The target is a DUF5615 family PIN-like protein from Rubrivirga, possibly a single domain of it: MHVLLDENVDRKLKRSFDPQHEVVTVREHGWSGKKNGDLLRSAEAEFDVMVTLDKSMQHQQNLPAYDLAVVLITARSNKRSAIEPAMPNVNRVLLTVEPGRLYVIAA

The starting binder is a nanobody (VHH): DVQLVESGGGLVQPGGSLRLSCAASGDIPRIYSMGWYRQAPGKQRELVATIDNRGTRNYADSVKGRFTISRDNAKNTVYLQMNSLRPEDTAVYYCNAFIETRDGIVYEYWGQGTLVTVSS

Structure prediction before any mutation:
């Protein structure tokens, strides 16, 4: 899977993805500051899935219109140690993601 | 409202067998995958076995050849057949599933856990 990590995700989280995935951060891809629909439209052209901490994605009504899956990790903070407990289930769900779907995983 | 209910845990001697069941109930438009995790005292929770919506099975190395995951799609139920049990298999076994709800969002669900004790 081509995986985009949203800007607020610690880049060291890349180490927790299974090795078959190609993982790039928003910053590494040159998209710093892109928001919401602009980010989703840009990402659907190049990536299979976006991983984010932004809970507002649960209210994104137009997500089915994008050729992009979204994984939301719900954690108490954006620290890597708070997020890493979710990574086994993130890696598992990445095997079956479908475009235009939101997957919510608690850390 | 979705619920996962595990059953089949208990006390068994080394070399014995147990079959765990986990039934998903409630409003379940679509199940993407189901699986089993376990957590022994003082240890981190670990993946044991999974089965996805294509029927692809995956196992932890420690259980390959001894444990078999299967499902009954008509009953939204996953099973874990555990053979040749060893004391190190002693743990609380948790059912896990990714299930789409009516809002079109796929959520992660956990069961309450069922205790398996393997003791001579």
């Amino acid at each position: 899977m081509h995986v985009l990590l949203d800007e607020n995700v610690d880049r060291k989280l890349k180490r927790s993805f299974d090795p078959q995935h190609e993982v790039v951060t928003v910053r590494e891809h040159g998209w710093s500051g892109k928001k919401n629909g602009d980010l989703l439209r840009s990402a659907e052209a190049e990536f299979d899935v976006m991983v984010t901490l932004d809970k507002s994605m649960q209210h994104q009504q137009n997500l089915p219109a994008y050729d992009l899956a979204v994984v939301l990790i719900t954690a108490r903070s954006n620290k890597r140690s708070a997020i890493e407990p979710a990574m086994p289930n993130v890696n598992r769900v990445l095997l079956t993601v479908e475009p235009g779907r939101l997957y919510v995983i608690a850390a | 409202d979705v619920q996962l209910v595990e059953s089949g845990g208990g006390l068994v001697q080394p070399g014995g067998s147990l079959r765990l069941s986990c039934a998903a109930s409630g409003d379940i438009p679509r199940i993407y995958s189901m699986g089993w995790y376990r957590q022994a005292p003082g240890k981190q929770r670990e993946l044991v076995a999974t089965i996805d919506n294509r029927g692809t099975r995956n196992y932890a190395d420690s259980v390959k050849g001894r444990f078999t995951i299967s499902r009954d799609n008509a009953k939204n139920t996953v099973y874990l057949q555990m053979n040749s049990l060893r004391p190190e298999d002693t743990a609380v076994y948790y059912c896990n599933a990714f299930i789409e709800t009516r809002d079109g969002i796929v959520y992660e669900y956990w069961g309450q856990g069922t205790l398996v004790t393997v003791s001579s």

The site on the target combines a helical face carrying N89, R92, V93 and T96, the loop residue E98, and a strand from R101 to A106, with Q58 on another helix. The binder's CDR3 lies along the strand, while CDR1, CDR2 and framework residue Y37 meet the helical face and loop. Residues are numbered sequentially along each chain, not by an antibody scheme.

Every structure and every effect on binding described here comes from computation rather than experiment. Each design adds substitutions to the incumbent, the best design so far, and is compared with it.

What does Y32F/V106I do to the starting binder? In CDR1, Y32 hydrogen-bonds to target E98 and rests against target Y103. In CDR3, V106 also touches Y103 and pairs its backbone with target L102 and V104.

Result: This is a better predicted binder and becomes the incumbent. F32 gives up the hydrogen bond but adds contact with target T96, while I106 keeps the backbone pairing and reaches target R101. Binder I105 also gains contact with target Q58. Fuller nonpolar packing may explain the gain, though neither substitution can be credited alone.

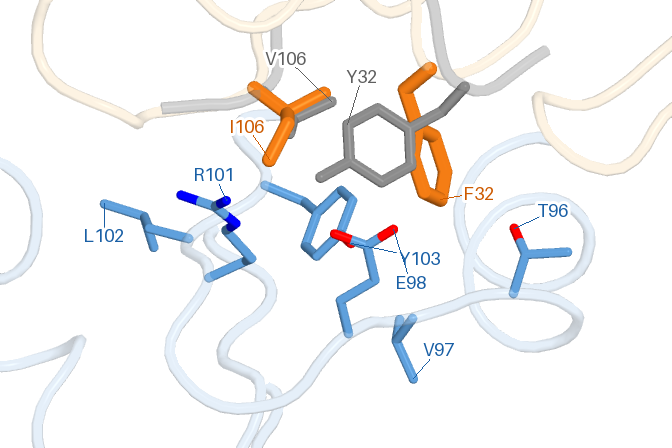
Y32F/V106I near target T96, E98, R101, L102 and Y103, with old side chains gray, new ones orange and target residues blue. Dashes in these pictures mark polar contacts in a single prediction; some don't hold up in repeat predictions, and the text doesn't count them.

How does D52T fare in CDR2, where the binder's aspartate lies against target T96?

Result: The design is a far poorer predicted binder. Threonine still touches T96, so the contacts do not explain the loss.

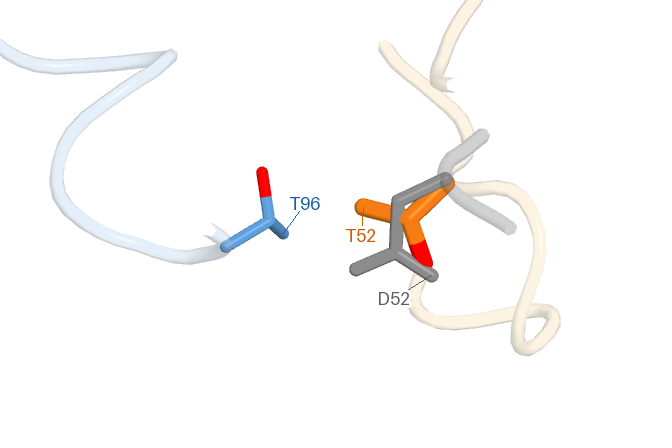
D52T beside target T96.

What follows from I106L? The binder's isoleucine touches target R101 and Y103 while its backbone pairs with the target strand.

Result: Predicted binding is far poorer, and no reliable bound arrangement emerges. Valine and isoleucine both branch at the beta carbon and favor an extended backbone. Leucine branches farther out, which may suit this strand pairing less well.

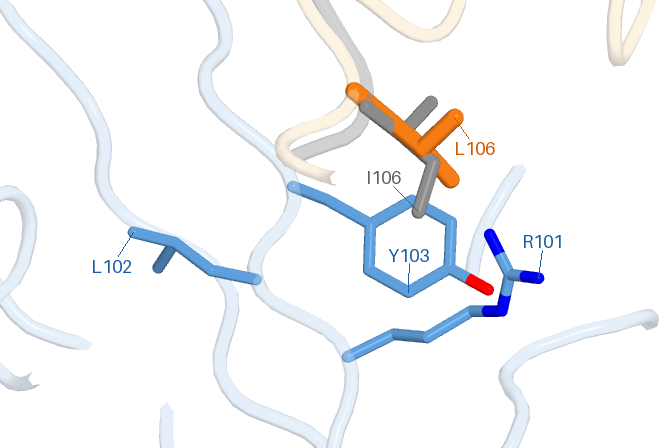
I106L beside target R101, L102 and Y103.

What happens with F32W, which enlarges the binder ring lying against target T96, E98 and Y103?

Result: Predicted binding is about the same, and F32 stays. Tryptophan hydrogen-bonds to T96 and still meets E98 and Y103, while binder I105 loses touch with target Q58. There seems to be room for a larger ring but no net reward.

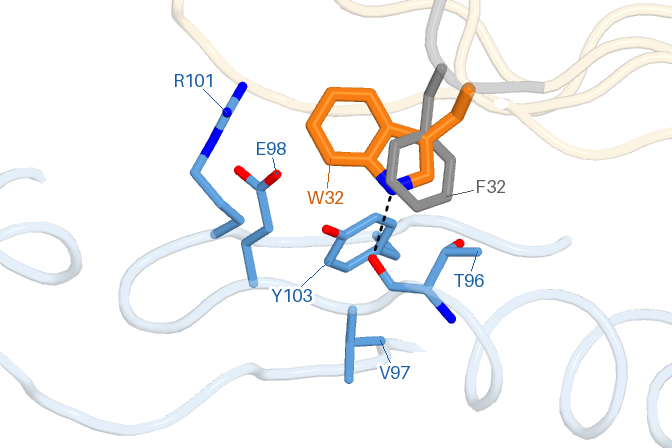
F32W among target T96, E98, R101 and Y103.

How does the pair S33D/I105T compare? Binder S33 hydrogen-bonds to target R92, and binder I105 contacts target Q58 and L102.

Result: The design is roughly level in predicted binding and is not kept. D33 forms a salt bridge with R92, but binder Y37 loses its hydrogen bond to that arginine, and T105 retains only L102. Gains and losses may cancel, or each substitution may matter little.

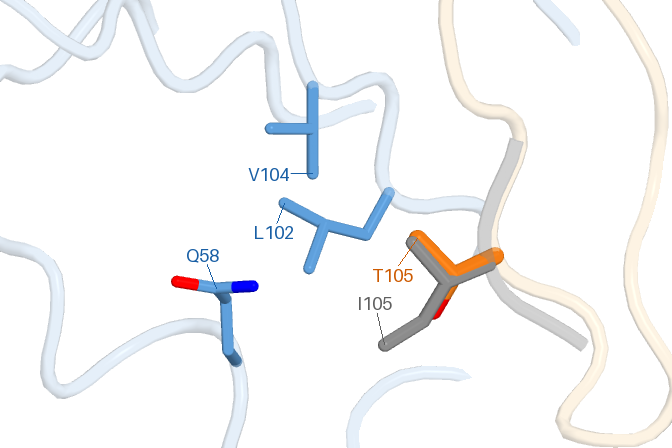
I105T near target Q58, L102 and V104.

What is the effect of Y107H in CDR3, where the binder's tyrosine leans on target V104?

Result: It gives a poorer predicted binder. Histidine still reaches V104, but its smaller, more polar ring probably covers the nonpolar valine less well.

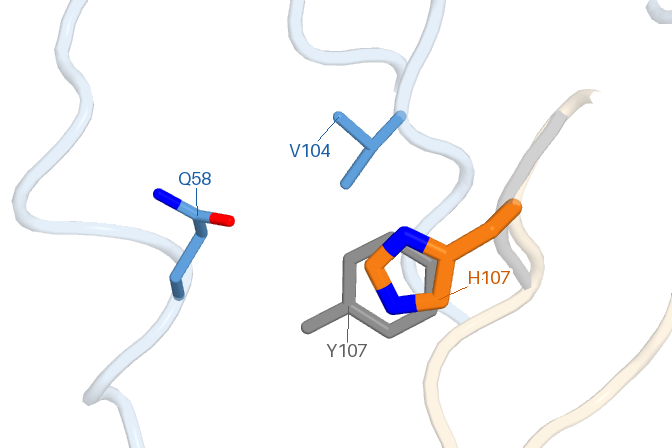
Y107H near target Q58 and V104.

What does F32Q/Y107R bring? It replaces the binder's F32, against target T96, E98 and Y103, and its Y107, against target V104.

Result: This is a far poorer predicted binder, with no dependable placement on the target. Trading aromatic rings for flexible polar chains probably costs packing, but the blame cannot be divided between them.

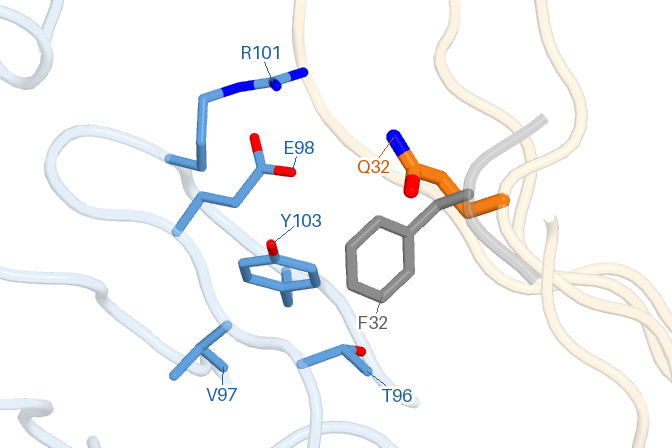
F32Q among target T96, E98, R101 and Y103.

How does N96K play out in CDR3, where the binder's asparagine hydrogen-bonds to target R92?

Result: The design comes out a far poorer predicted binder. Lysine hydrogen-bonds to target N89 but puts a positive charge close to R92. Binder S33 and T50 lose their contacts with R92, and binder F98 loses N89. Repulsion and added length probably disturb the group of residues around the arginine.

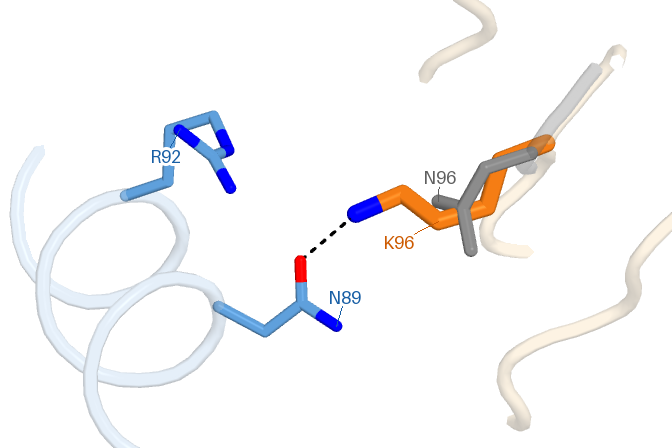
N96K beside target N89 and R92.

What comes of S33T, which adds a methyl group to the binder serine that hydrogen-bonds to target R92?

Result: Predicted binding is far poorer, and the complex cannot be modelled with confidence. Since aspartate was accommodated here in S33D/I105T, size alone is an unlikely cause. Branching next to the backbone may be the difficulty.

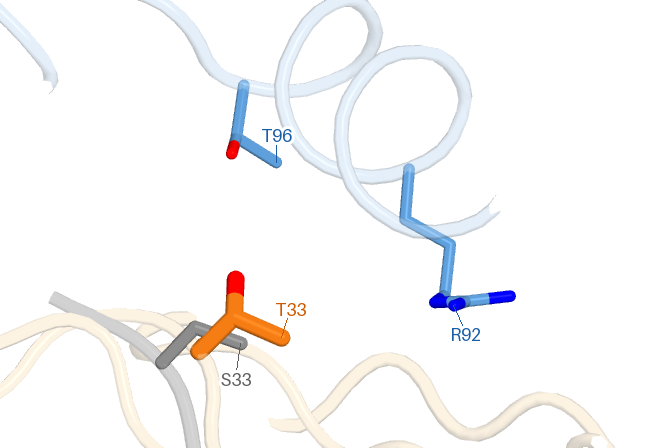
S33T near target R92 and T96.

What does Y107K do in place of the binder tyrosine that covers target V104?

Result: It makes a far poorer predicted binder, without a trustworthy bound structure. Taken with the histidine design, this suggests that V104 favors a broad, largely nonpolar partner, which a flexible charged chain cannot supply.

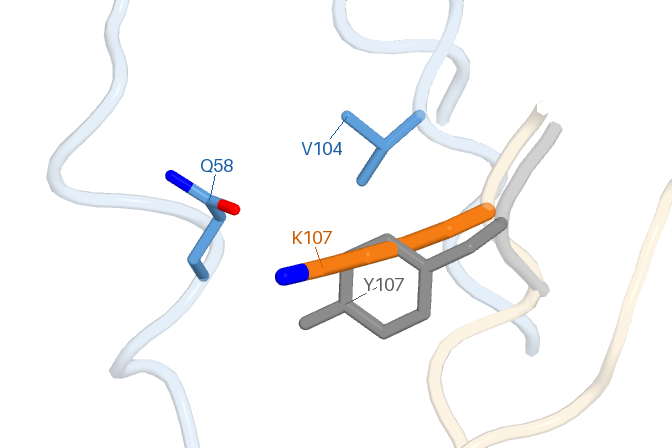
Y107K near target Q58 and V104.

How do F32Y/S33D work together? Binder F32 sits against target T96, E98 and Y103, and binder S33 hydrogen-bonds to target R92.

Result: The pair yields a poorer predicted binder. D33 makes a salt bridge with R92, and binder E108 gains packing against target N89. Y32, however, exchanges the phenylalanine's contacts for a hydrogen bond to target R101. That lost packing is a plausible cause, though this design does not isolate it.

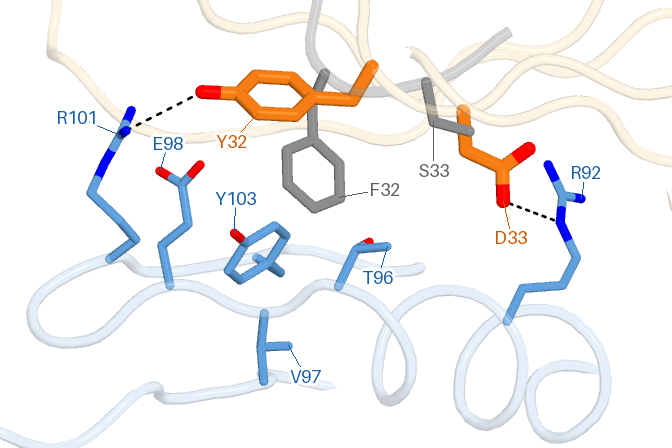
F32Y/S33D near target R92, T96, E98, R101 and Y103.

What happens when E108D shortens an acidic side chain in CDR3? The binder's glutamate hydrogen-bonds to target N89 and to the backbone of target A106, and its own backbone pairs with target V104.

Result: The design is a better predicted binder and takes over as incumbent. Aspartate keeps all those bonds and adds contact with the target's I105, although binder F32 loses touch with target Y103. The shorter chain may hold the same partners more snugly, with less flexibility to surrender on binding.

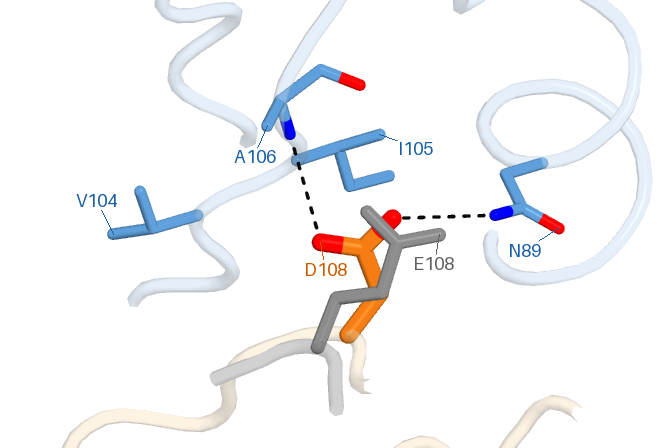
E108D among target N89, V104, I105 and A106.

What does T50D/D52P achieve in CDR2? Binder T50 rests against target R92, and binder D52 now only grazes target T96.

Result: Predicted binding is essentially unchanged, so the incumbent stands. D50 adds a salt bridge with R92, and P52 remains marginal to T96. Aspartate is evidently not indispensable at position 52, at least with D50 present, which leaves the earlier threonine result unexplained.

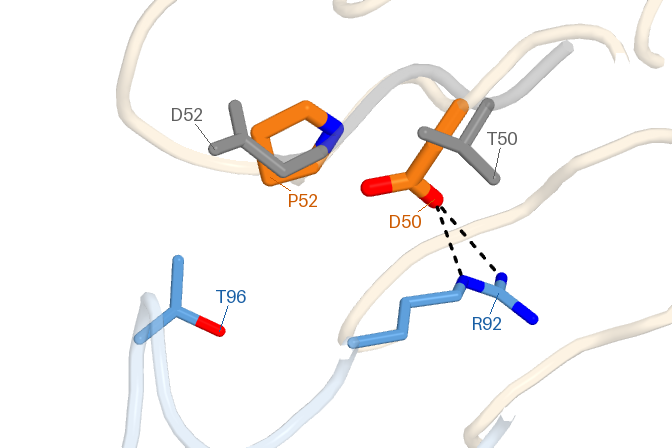
T50D/D52P near target R92 and T96.

How does I105Y fare, replacing the binder isoleucine that lies against target Q58 and L102?

Result: This one is a poorer predicted binder. Tyrosine keeps both contacts and adds a hydrogen bond to the backbone of Q58, so the contacts do not account for the decline. One possibility is that the beta-branched isoleucine and threonine support the local backbone better.

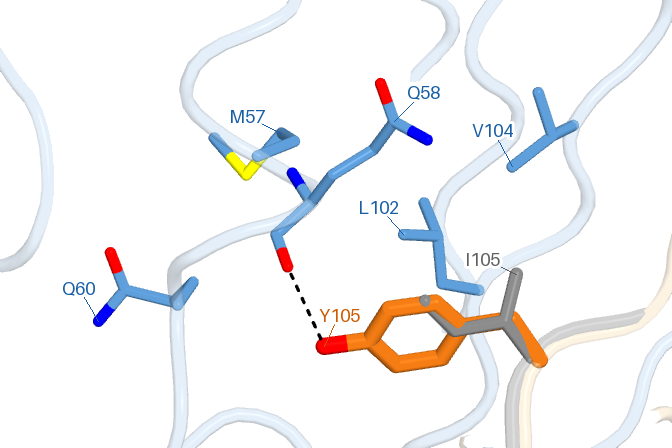
I105Y near target M57, Q58, Q60 and L102.

What changes with G104T, at a CDR3 glycine whose backbone hydrogen-bonds to target R101?

Result: It is neither a better nor a poorer predicted binder, and glycine stays. Threonine loses that bond and only brushes target P64, R101 and L102, suggesting that this position contributes little.

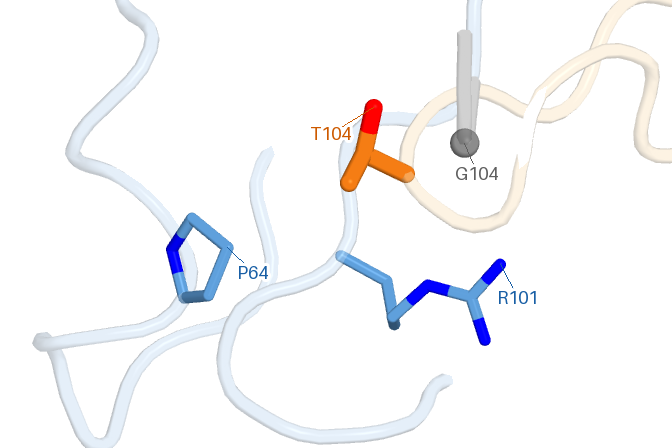
G104T near target P64 and R101.

What is the effect of F32H, now that the binder's phenylalanine rests only against target E98?

Result: A better predicted binder emerges and becomes the incumbent. Histidine makes only faint contact with E98, and binder F98 loses its contact with the target's I105, so the contacts do not explain the gain. A smaller, polar ring may simply be easier to accommodate beside the acidic loop in this design.

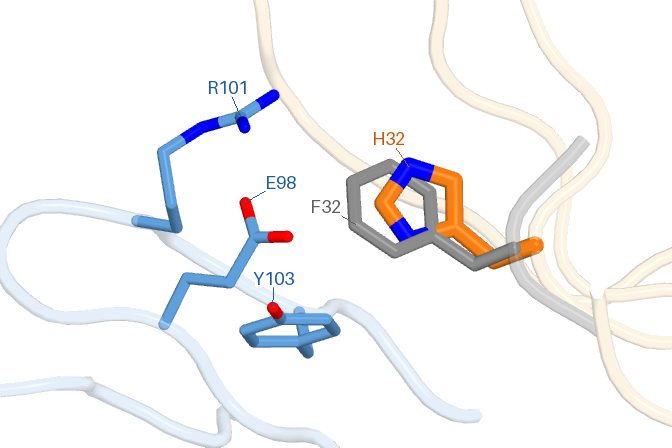
F32H near target E98, R101 and Y103.

What follows from G35P, at a CDR1 glycine that only just reaches target R92?

Result: The design is a far poorer predicted binder. Proline presses against R92, but binder T50 loses its contact there. Binder R30 also loses its salt bridge with target E98 and is no longer close to target R101. Proline's rigid ring and missing backbone hydrogen may distort the binder or shift its seating.

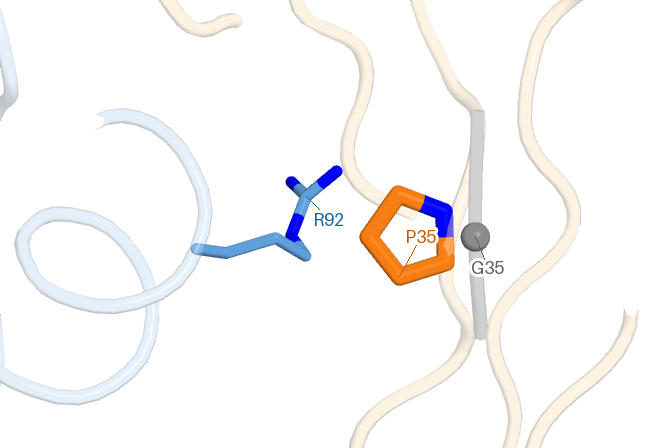
G35P beside target R92.

What does S33D do on its own, replacing the binder serine that hydrogen-bonds to target R92?

Result: Predicted binding stays about level, and serine is retained. Aspartate forms a salt bridge with R92, and binder L47 gains contact with the same arginine. The cost of taking a charge out of water may offset the attraction.

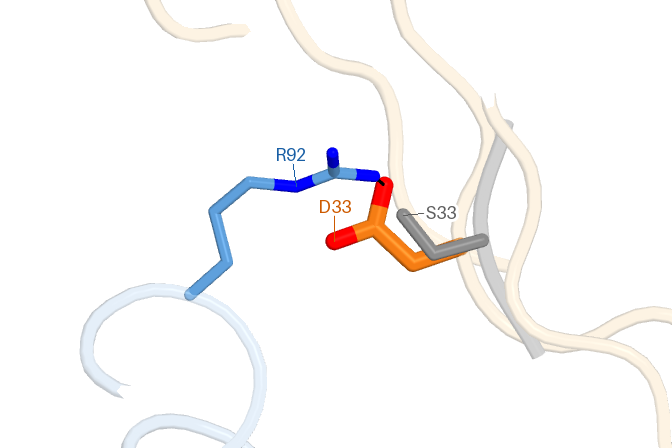
S33D beside target R92.

The best design overall carries Y32H/V106I/E108D. It is a far better predicted binder than the start, and its interface is modelled with confidence.

Its sequence is: DVQLVESGGGLVQPGGSLRLSCAASGDIPRIHSMGWYRQAPGKQRELVATIDNRGTRNYADSVKGRFTISRDNAKNTVYLQMNSLRPEDTAVYYCNAFIETRDGIIYDYWGQGTLVTVSS

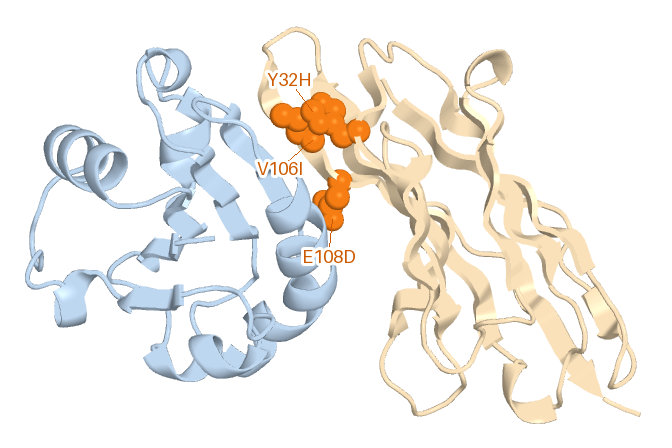
The whole final complex, with the target pale blue, the binder pale orange and side chains that differ from the start as orange spheres.

The predictions favor a binder whose CDR3 pairs with the target strand, through the backbones of binder positions 106 and 108. They prefer a beta-branched nonpolar residue at 106, tyrosine at 107 to cover target V104, and a short aspartate at 108 to link target N89 and A106. Leucine at 106, histidine or lysine at 107, and tyrosine at 105 are all disfavored.

On the helical face, target R92 is the hub, held by hydrogen bonds from binder S33, Y37 and N96 and flanked by binder T50 and F98. The predictions favor keeping this neutral group, since designs with an added salt bridge to R92 bring no net gain. They argue against lysine at binder position 96, threonine at 33 or 52, and proline at 35.

Around the loop, binder R30 and E100 form salt bridges with target E98 and R101 respectively, though neither binder residue was varied. Binder position 32 accepts several rings, with histidine favored in the final setting. Throughout, the predictions tend to reward a close fit and preserved backbone pairing more than an extra polar contact.